The target was an RNA-binding S4 domain-containing protein from Blastocatellia.

Target sequence: MRLDLFLKISRLIPRRSLAQRFCDSGQIFVNGMVARSAKNVKAGDLIEIRAREEIRVYRIESVPISKQISKGDAANITLLISQSALPIFLSP

Starting antibody Fv, with heavy (HC) and light (LC) chains each numbered sequentially: VH: EVKLVESGGDLVKPGGSLKLSCAASGFTFSDFFMSWVRQTPDKRLEWVATILEDGSRTYYPDSVKGRFTISRDNAKNTLYLQMSSLKSEDTAMYYCARGVFLAMPYFDYWGQGTTVTVSS VL: DIELTQSPSSLTVTAGEKVTMSCKSSQSLLLPNGIINALTWYQQKPGQPPKLLIYWASTRHSGVPDRFTGSGSGRDFTLTISSVQAEDLAVYYCQNGHLGTITFGAGTKLELK

This is the structural model for those sequences.
């Protein structure tokens, strides 16, 4: 599944056009590498999302067959691994 | 092939200044956060500075904060470290390192290093 | 700050022997939700820069021989070399990356007879 569609259906970035802009601005990383909106993702992949003041890391638990799923099901296809504020966690 | 080449290391007196450079090639430089890591004469490794991919944020340990400035020129594929108010404790081999995963970072490529000696 | 204690500080072995070295953390390196340990191993051969061996406790970097194995979780981590080769003469460093922090152990020096 395309990264931008996955970000939408998982509700990590619930608008596909916004997910594409995050990819285009270099704010999304898959397995440590900056990822374009068209990159295919699979279960076990790690997604790092850099927002203005925070970093979130998710593991993909499953990639649904349907392009549309319920809010409850969307919460189960990713696992929050880490959430941190940018300045605090790089300071010793 | 990823290459990182440091330069600008020298012998300087305490209180002096020095600017290090790291030339990057073989990858899209602007896609990666970059760090300086130093190795002191006792072979201990110490993180010195990190700069984000677009240069928007920089991070330092207290030991160098206010004295060292990391910067990058993405058009020239070059990373810099401006050092001032140098102390004998800053004597080390300085490595340019490419970072992966800012939230749980590791360095997948290192340069050969450049030596800074601070001595009276 | 998270402190890493590596042991032993040095060891001397014969080629072909199994080698185990320890990295112990003052705090758990297991990220929230209990899956990833932010602990990395580097190899530094004489006169060379550090080289990535293993990231996140157990994942081998591309091109690293199968004889290198990382294990452990939480505060206690192990690097194992199943059959030491002559080219494995190096200092081995562990690195903490927990929640974006960066600290290094003092290293374990591996020497061959």
């Amino acid at each position: 599944m395309r990264l931008d569609l996955f970000l939408k259906i998982s509700r990590l970035i619930p608008r596909r056009s916004l997910a594409q802009r995050f990819c285009d601005s270099g704010q999304i990383f898959v397995n440590g590498m900056v990822a374009r909106s068209a990159k295919n993702v699979k279960a076990g992949d790690l997604i790092e999302i850099r927002a203005r003041e925070e970093i979130r890391v998710y593991r993909i638990e499953s990639v649904p067959i349907s392009k549309q799923i319920s809010k409850g099901d969307a919460a189960n296809i990713t696992l929050l691994i880490s959430q941190s504020a940018l300045p605090i966690f790089l300071s010793p | 092939e990823v290459k990182l080449v440091e330069s600008g290391g020298d012998l300087v007196k305490p209180g002096g200044s020095l600017k290090l450079s790291c030339a990057a090639s073989g990858f899209t430089f602007s896609d990666f956060f970059m760090s300086w890591v130093r190795q002191t004469p006792d072979k201990r490794l110490e993180w010195v500075a990190t700069i984000l991919e677009d240069g928007s944020r920089t991070y330092y340990p207290d030991s160098v904060k206010g004295r060292f400035t990391i910067s990058r020129d993405n058009a020239k594929n070059t990373l810099y470290l401006q050092m001032s108010s140098l102390k004998s404790e800053d004597t080390a081999m300085y490595y340019c390192a490419r970072g992966v995963f800012l939230a749980m970072p590791y360095f997948d490529y290192w340069g050969q290093g450049t030596t800074v000696t601070v001595s009276s | 700050d998270i402190e890493l204690t590596q042991s032993p500080s040095s060891l001397t072995v014969t080629a072909g022997e199994k080698v185990t070295m320890s990295c112990k953390s003052s705090q758990s390196l297991l990220l929230p939700n209990g899956i990833i340990n932010a602990l990395t191993w580097y190899q530094q051969k004489p006169g060379q820069p550090p080289k990535l061996l293993i990231y996140w406790a157990s994942t081998r970097h591309s091109g690293v021989p199968d004889r290198f194995t990382g294990s452990g979780s939480g505060r206690d981590f192990t690097l194992t070399i199943s059959s030491v080769q002559a080219e494995d003469l190096a200092v081995y460093y562990c690195q903490n990356g927990h929640l974006g922090t960066i600290t290094f152990g003092a290293g374990t020096k591996l020497e061959l007879k």

Every structure and binding outcome described here came from computation rather than experiment.

## Round 1: HC Leu102

The substitution L102G removed a side chain in CDR-H3. HC Leu102 had packed against target Arg50, Ile55 and Leu90 while its backbone hydrogen-bonded to target Glu48. Following L102G, the binder was predicted to bind less tightly, and the starting design remained the parent sequence. The variant could not be placed reliably on the target. Glycine probably left a nonpolar space unfilled and made the loop more flexible.

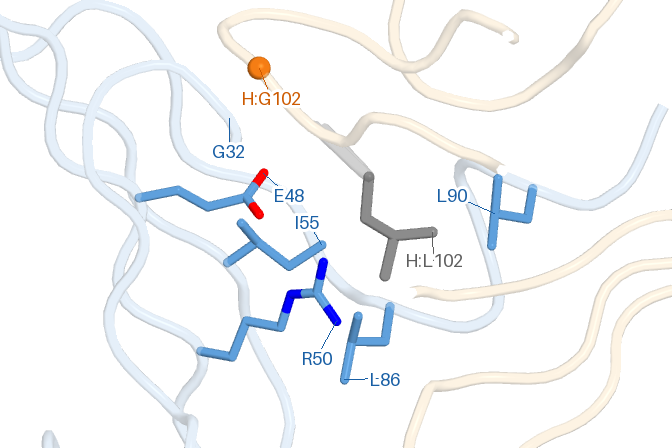
HC L102G, overlaid on the parent pose, with the old side chain in gray, the new residue in orange and target residues including Glu48, Arg50, Ile55 and Leu90 in blue. These views use one predicted model apiece and draw its polar contacts as dashes; the description keeps to bonds found in a majority of the models.

## Round 2: HC Phe101

F101S replaced the neighboring HC Phe101, whose ring lay against target Asn31, Gly32, Leu46 and Glu48. In the model, this substitution seemed unfavorable to binding. No dependable pose emerged, plausibly because a small, polar serine could not cover the surface that the ring had buried.

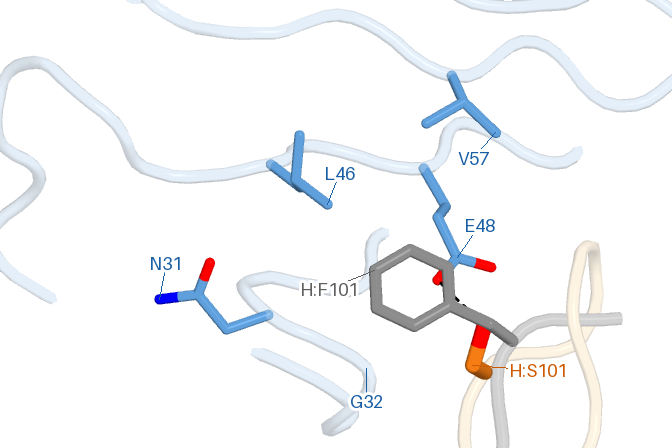
HC F101S with target Asn31, Gly32, Leu46 and Glu48.

## Round 3: HC Glu53

E53R reversed the charge of HC Glu53, a CDR-H2 residue that formed a salt bridge with target Arg50. For the binder carrying E53R, association was predicted to be disfavored relative to the parent sequence. Its placement was uncertain, but the likely cause was that an attractive ion pair had given way to facing positive charges.

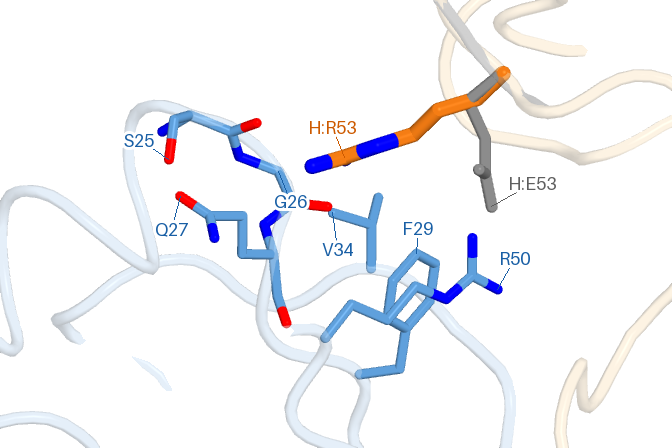
HC E53R, overlaid on the parent pose, near target Phe29, Val34 and Arg50.

## Round 4: HC Phe33 and Leu52

F33P+L52I changed HC Phe33 in CDR-H1 and HC Leu52 in CDR-H2, both of which only grazed target Arg50. In this variant, the computed hold on the target was weaker, and no convincing complex was found. Such light contacts hardly explained the loss. Proline or the β-branched isoleucine may have disturbed the loops, but their effects could not be separated.

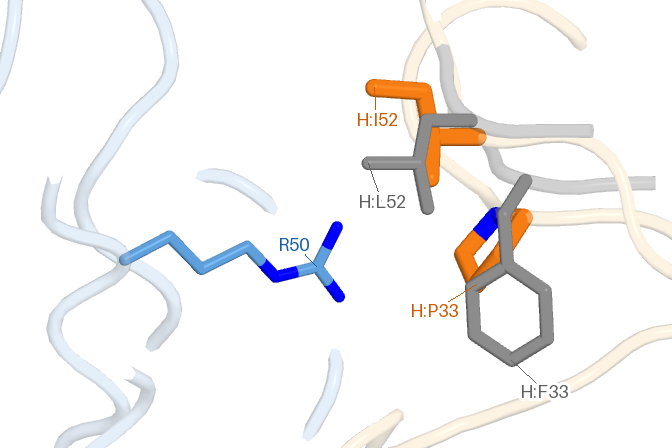
HC F33P+L52I beside target Arg50.

## Round 5: HC Leu102

L102I exchanged HC Leu102, seated against target Arg50, Ile55 and Leu90, for its isomer. Following L102I, the binder was expected to bind less tightly. Its position on the target was unresolved. Isoleucine is just as large and nonpolar but branches closer to the backbone, which suggested that this site depended on shape as well as hydrophobicity.

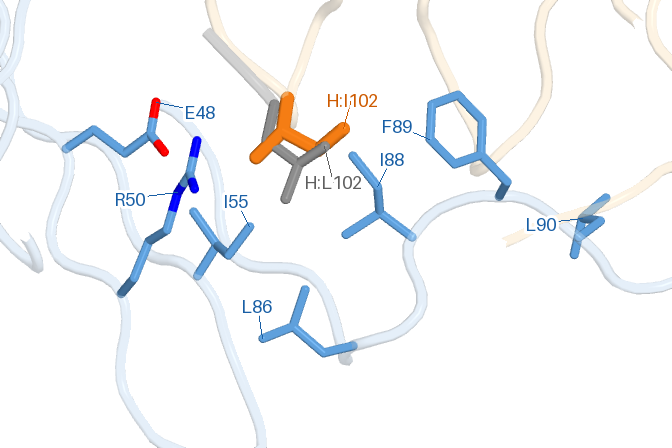
HC L102I with target Glu48, Arg50, Ile55 and Leu90.

## Round 6: LC Ile102

I102F put an aromatic ring in place of LC Ile102, a CDR-L3 residue that brushed target Leu90. The substitution seemed inconsequential for predicted binding, and the parent sequence was kept. The phenylalanine found no lasting contact with the target, although LC Ile36 gained packing against target Ile81. The position was probably too peripheral for the added bulk to matter.

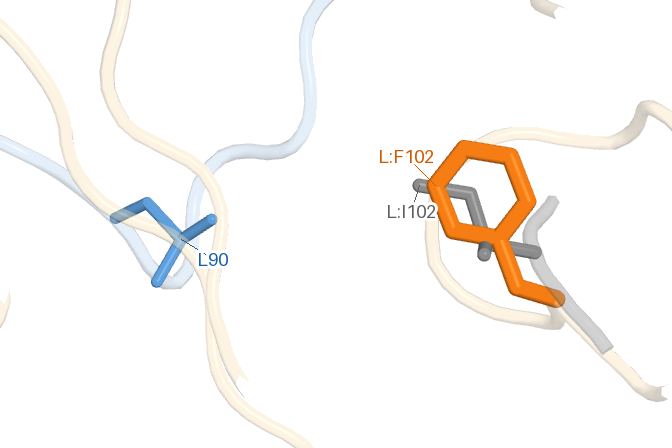
LC I102F near target Leu90.

## Round 7: HC Phe101 and LC Ile102

HC F101K+LC I102K introduced lysines in place of the ring covering target Asn31, Gly32, Leu46 and Glu48 and the isoleucine at the edge of target Leu90. For this binder, modelled association was disfavored relative to the parent sequence, with no trustworthy pose. Losing the ring was a plausible cause, given round 2, and nearby target Glu48 evidently offered lysine no sufficient compensation. The LC substitution may also have contributed.

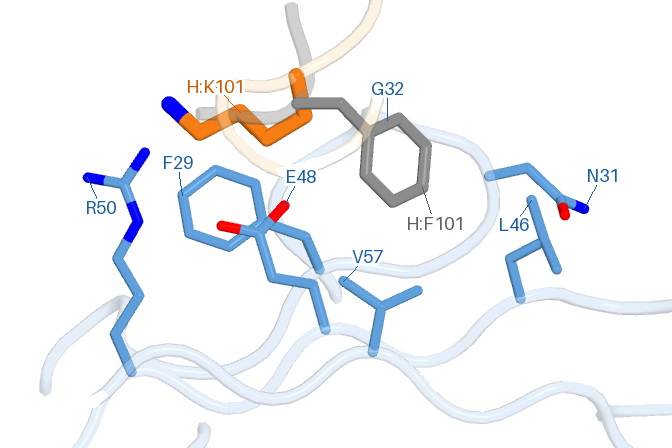
HC F101K with target Asn31, Gly32, Leu46 and Glu48.

## Round 8: HC Asp31 and Phe101

D31E+F101L lengthened HC Asp31, which rested on target Val34 from CDR-H1, and replaced the HC Phe101 ring over target Gly32 and Leu46 with an aliphatic group. In this variant, the predicted hold on the target was weaker. The complex was too uncertain to assign contacts. Leucine may have been a poor match for a surface suited to a flat ring, though an effect of D31E could not be excluded.

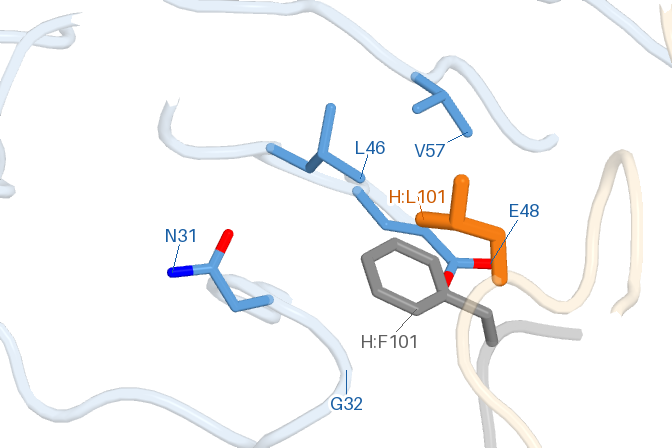
HC F101L with target Asn31, Gly32, Leu46 and Glu48.

## Round 9: HC Phe101 and Leu102

F101Y+L102N added polar groups to the adjacent HC residues that together spanned target Gly32, Leu46, Glu48, Arg50 and Ile55. Following F101Y+L102N, the binder was predicted to bind less tightly. It adopted no well-defined pose. Burying a hydroxyl or an amide is costly without a hydrogen-bonding partner, and either could have been responsible.

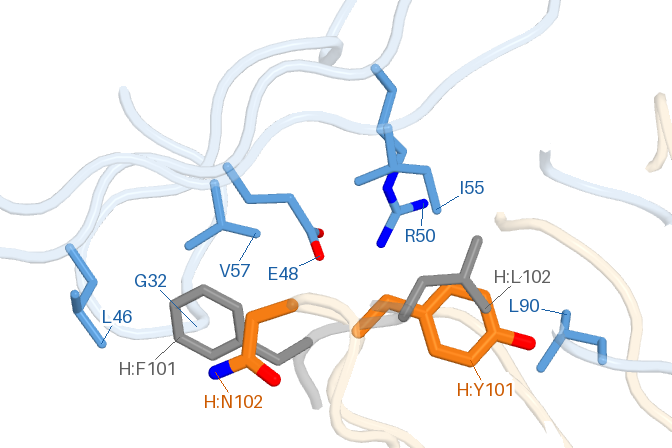
HC F101Y+L102N, overlaid on the parent pose, with target Gly32, Leu46, Glu48, Arg50 and Ile55.

## Round 10: HC Leu102

L102Y placed a phenolic ring where HC Leu102 met target Arg50, Ile55 and Leu90. This substitution seemed unfavorable to computed binding, and the model gave no reliable arrangement of the partners. Tyrosine was probably too long and rigid for the space. With glycine and isoleucine also faring worse, the site appeared closely fitted to leucine.

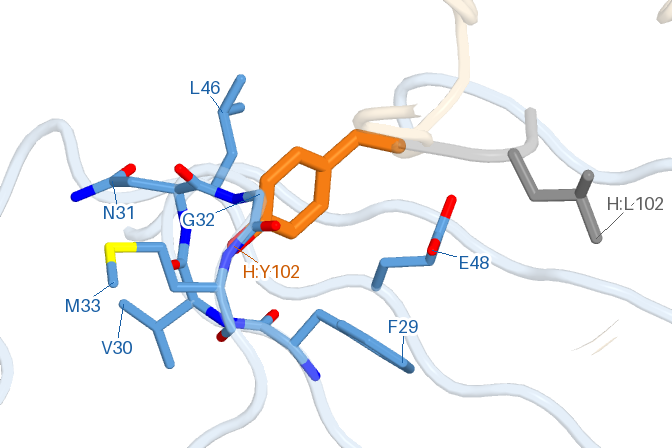
HC L102Y, overlaid on the parent pose, near target Asn31, Gly32, Leu46 and Glu48.

## Round 11: LC Pro32

P32Y replaced LC Pro32 in CDR-L1, which made only glancing contact with target Leu80 and Ile81. For the binder carrying P32Y, association was predicted to be favored over the parent sequence, and it became the new parent.

LC Tyr32 packed against both residues and formed a main-chain hydrogen bond with target Ile81, while HC Tyr59 lost its packing on target Leu90. The gain plausibly had two sources: the ring covered a hydrophobic strand, and removing proline made a backbone NH available and relaxed a constraint on the loop.

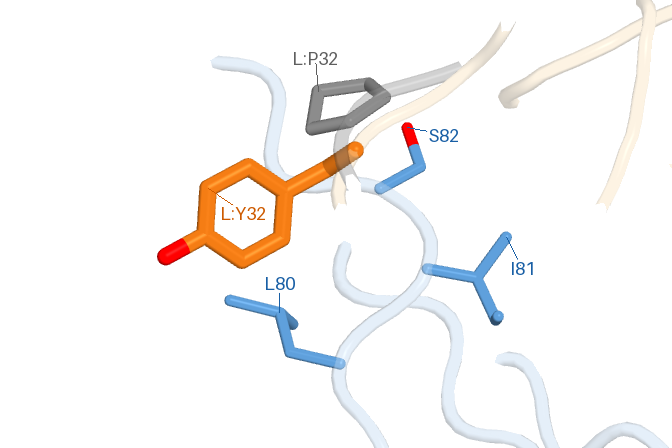
LC P32Y with target Leu80, Ile81 and Ser82.

## Round 12: LC Asn33

N33D gave a negative charge to LC Asn33, which packed on target Leu79 and hydrogen-bonded to the backbone of target Leu80. In the N33D variant, the modelled hold on the target was stronger, and the substitution joined P32Y in the parent sequence.

LC Asp33 traded the former contacts for a salt bridge with target Arg59 and packing against target Arg59 and Ile81. Because the two side chains are nearly the same size, charge complementarity was the likeliest explanation.

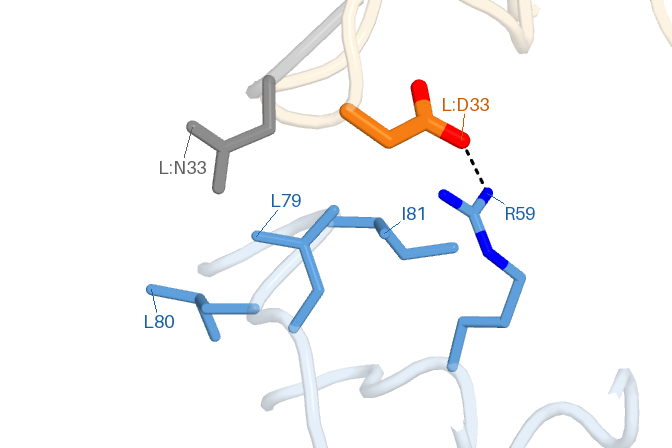
LC N33D with target Arg59, Leu79, Leu80 and Ile81.

## Round 13: LC Asp33

D33W put a large indole in place of LC Asp33, the salt-bridge partner of target Arg59. Following D33W, the binder was predicted to bind far less tightly, so aspartate was retained.

The tryptophan packed on target Leu80, but the salt bridge vanished, as did the backbone hydrogen bond from HC Ala103 to target Glu48. New packing of HC Tyr59 on target Phe89 and LC Ile36 on target Ile81 did not compensate. The bulky ring may have shifted the binder enough to disturb CDR-H3.

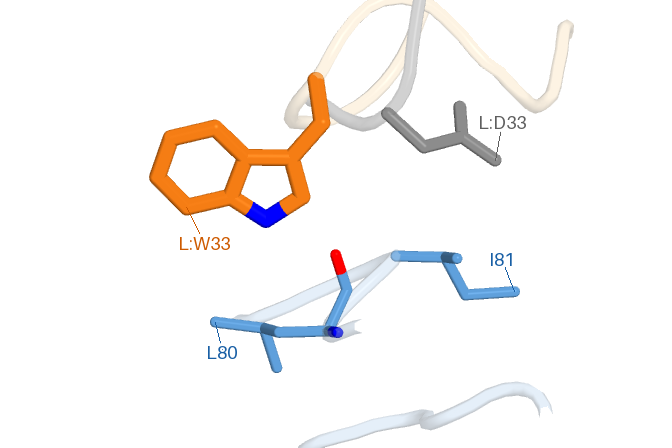
LC D33W, with the parent binder overlaid on the new pose, beside target Leu80 and Ile81.

## Round 14: HC Met104 and LC Gly100

HC M104F+LC G100I altered both CDR3 loops. HC Met104 by then only skimmed target Leu46 and Val57, and LC Gly100 had no consistent target contact. The pair seemed favorable to predicted binding, and both substitutions were carried forward.

HC Phe104 packed against target Val57 and Ser82, and LC Ile100 reached target Pro87. HC Arg57 and Tyr59 also gained hydrogen bonds to the backbones of target Leu86 and Pro87, respectively. The larger nonpolar side chains probably filled gaps, although neither could be credited alone.

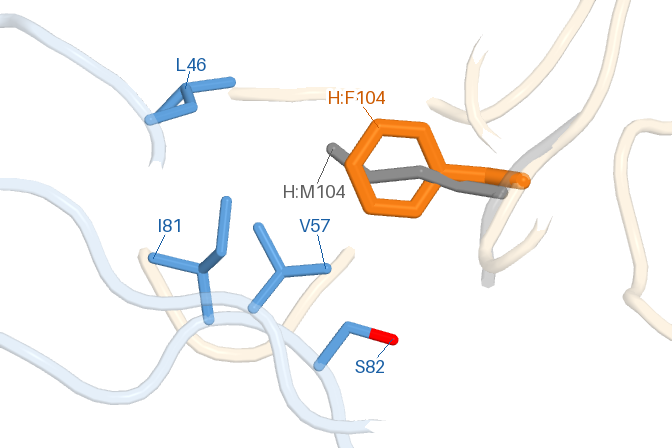
HC M104F with target Leu46, Val57, Ile81 and Ser82.

## Round 15: LC Asp33 and Thr59

D33N+T59I returned LC Asp33, paired with target Arg59, to asparagine and replaced LC Thr59, a CDR-L2 residue without a stable target contact. For this binder, computed association was disfavored relative to the parent sequence, which stayed unchanged.

LC Asn33 resumed its contacts with target Leu79 and the Leu80 backbone, while LC Ile59 did not engage the target. LC Ile35 gained packing on target Arg59 and Ile81, and LC Ile36 on Ile81, but LC Tyr32 lost target Ser82. In light of round 12, the missing salt bridge was the likelier cause, though T59I was not tested alone.

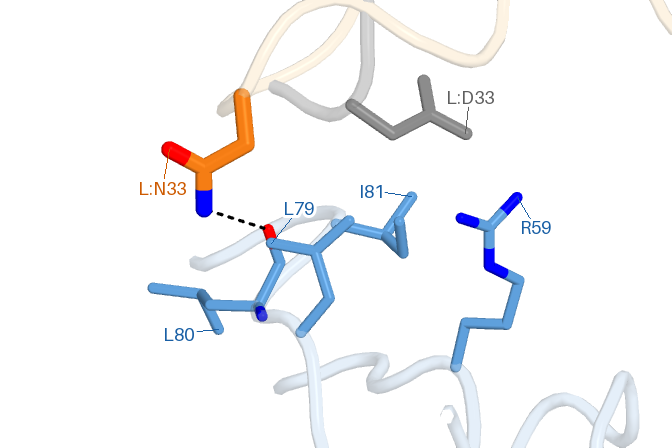
LC D33N with target Arg59, Leu79, Leu80 and Ile81.

## Round 16: LC Leu31

L31T shortened LC Leu31, a CDR-L1 residue then in marginal contact with target Ile81. In the L31T variant, the predicted hold on the target was weaker, and leucine was kept.

LC Thr31, LC Ile36 and HC Phe104 all gained packing on target Ile81, and LC Ile35 on target Arg59. However, LC Tyr32 lost its packing along target Leu80, Ile81 and Ser82. The leucine may therefore have mattered chiefly by positioning its aromatic neighbor.

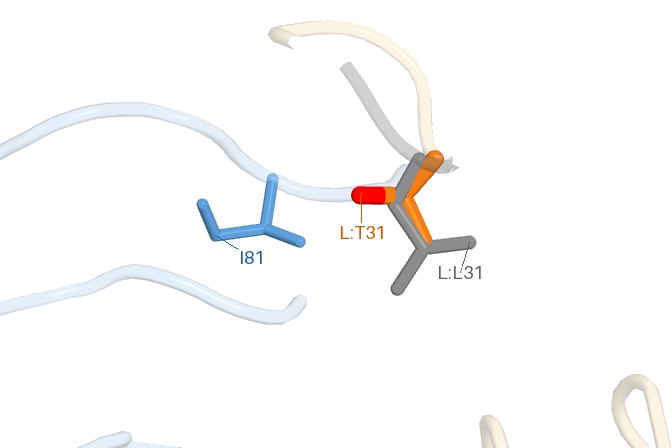
LC L31T beside target Ile81.

## Round 17: HC Arg57 and Leu102

R57M+L102D replaced HC Arg57 in CDR-H2, which packed on target Leu86 and hydrogen-bonded to the backbones of target Arg52 and Leu86, and HC Leu102, which lay against target Arg50 and Ile55. Following R57M+L102D, the binder was expected to bind far less tightly, and neither substitution was adopted.

No credible pose was obtained. Methionine cannot reproduce arginine's hydrogen bonds, and aspartate would have brought a charge into a nonpolar contact close to target Glu48. Either or both could have caused the loss.

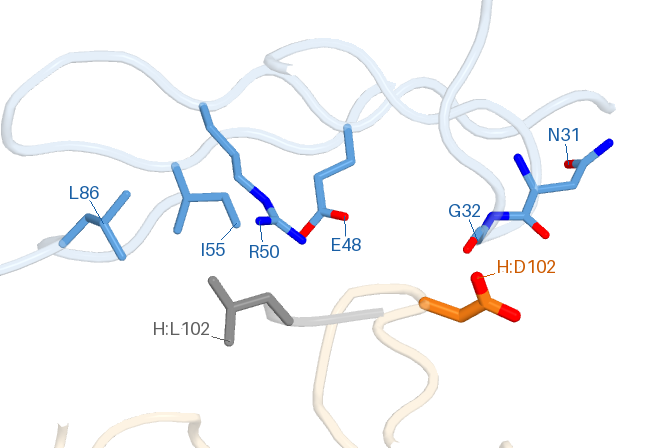
HC L102D, overlaid on the parent pose, with target Glu48, Arg50 and Ile55.

## The resulting design

The best design came from round 14 and carried HC M104F and LC P32Y+N33D+G100I. It was predicted to bind far better than the starting design, although its modelled interface was only moderately certain.

Final sequence: VH: EVKLVESGGDLVKPGGSLKLSCAASGFTFSDFFMSWVRQTPDKRLEWVATILEDGSRTYYPDSVKGRFTISRDNAKNTLYLQMSSLKSEDTAMYYCARGVFLAFPYFDYWGQGTTVTVSS VL: DIELTQSPSSLTVTAGEKVTMSCKSSQSLLLYDGIINALTWYQQKPGQPPKLLIYWASTRHSGVPDRFTGSGSGRDFTLTISSVQAEDLAVYYCQNGHLITITFGAGTKLELK

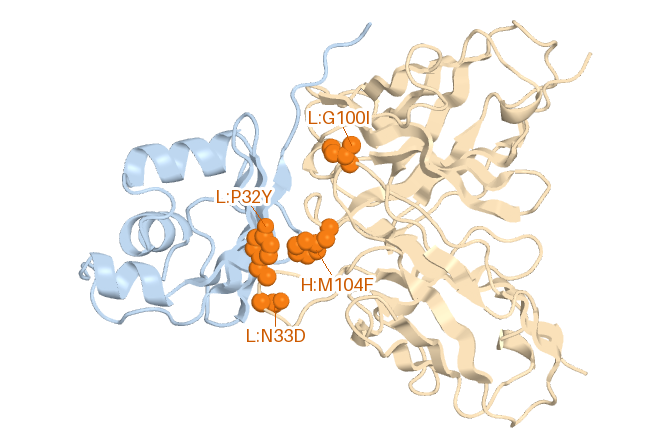
The final complex, with the target in pale blue, the binder in pale orange and side chains that differ from the start as orange spheres.

## What the predictions favored

At the center, the predictions favored HC Phe101 over target Asn31, Gly32 and Leu46, and HC Leu102 against target Arg50 and Ile55, with the backbones of HC Leu102 and Ala103 bonded to target Glu48. Every variant altered at HC 101 or 102 fared worse, although several also carried a second substitution.

Around this core, they favored acidic side chains facing the target's arginines: HC Glu53 for Arg50 and LC Asp33 for Arg59. The target strand from Leu80 to Ser82 suited an aromatic LC Tyr32, apparently supported by LC Leu31. Larger nonpolar groups at HC 104 and LC 100, reaching target Val57 and Pro87, were favored as a pair, and HC Arg57 and Tyr59 bonded to the backbone of target Leu86 and Pro87.

The predictions argued against shrinking or reshaping the central hydrophobic residues, placing a positive charge opposite target Arg50, or exchanging the acid opposite target Arg59 for a neutral or bulky group. Added bulk at the peripheral LC 102 brought no predicted benefit.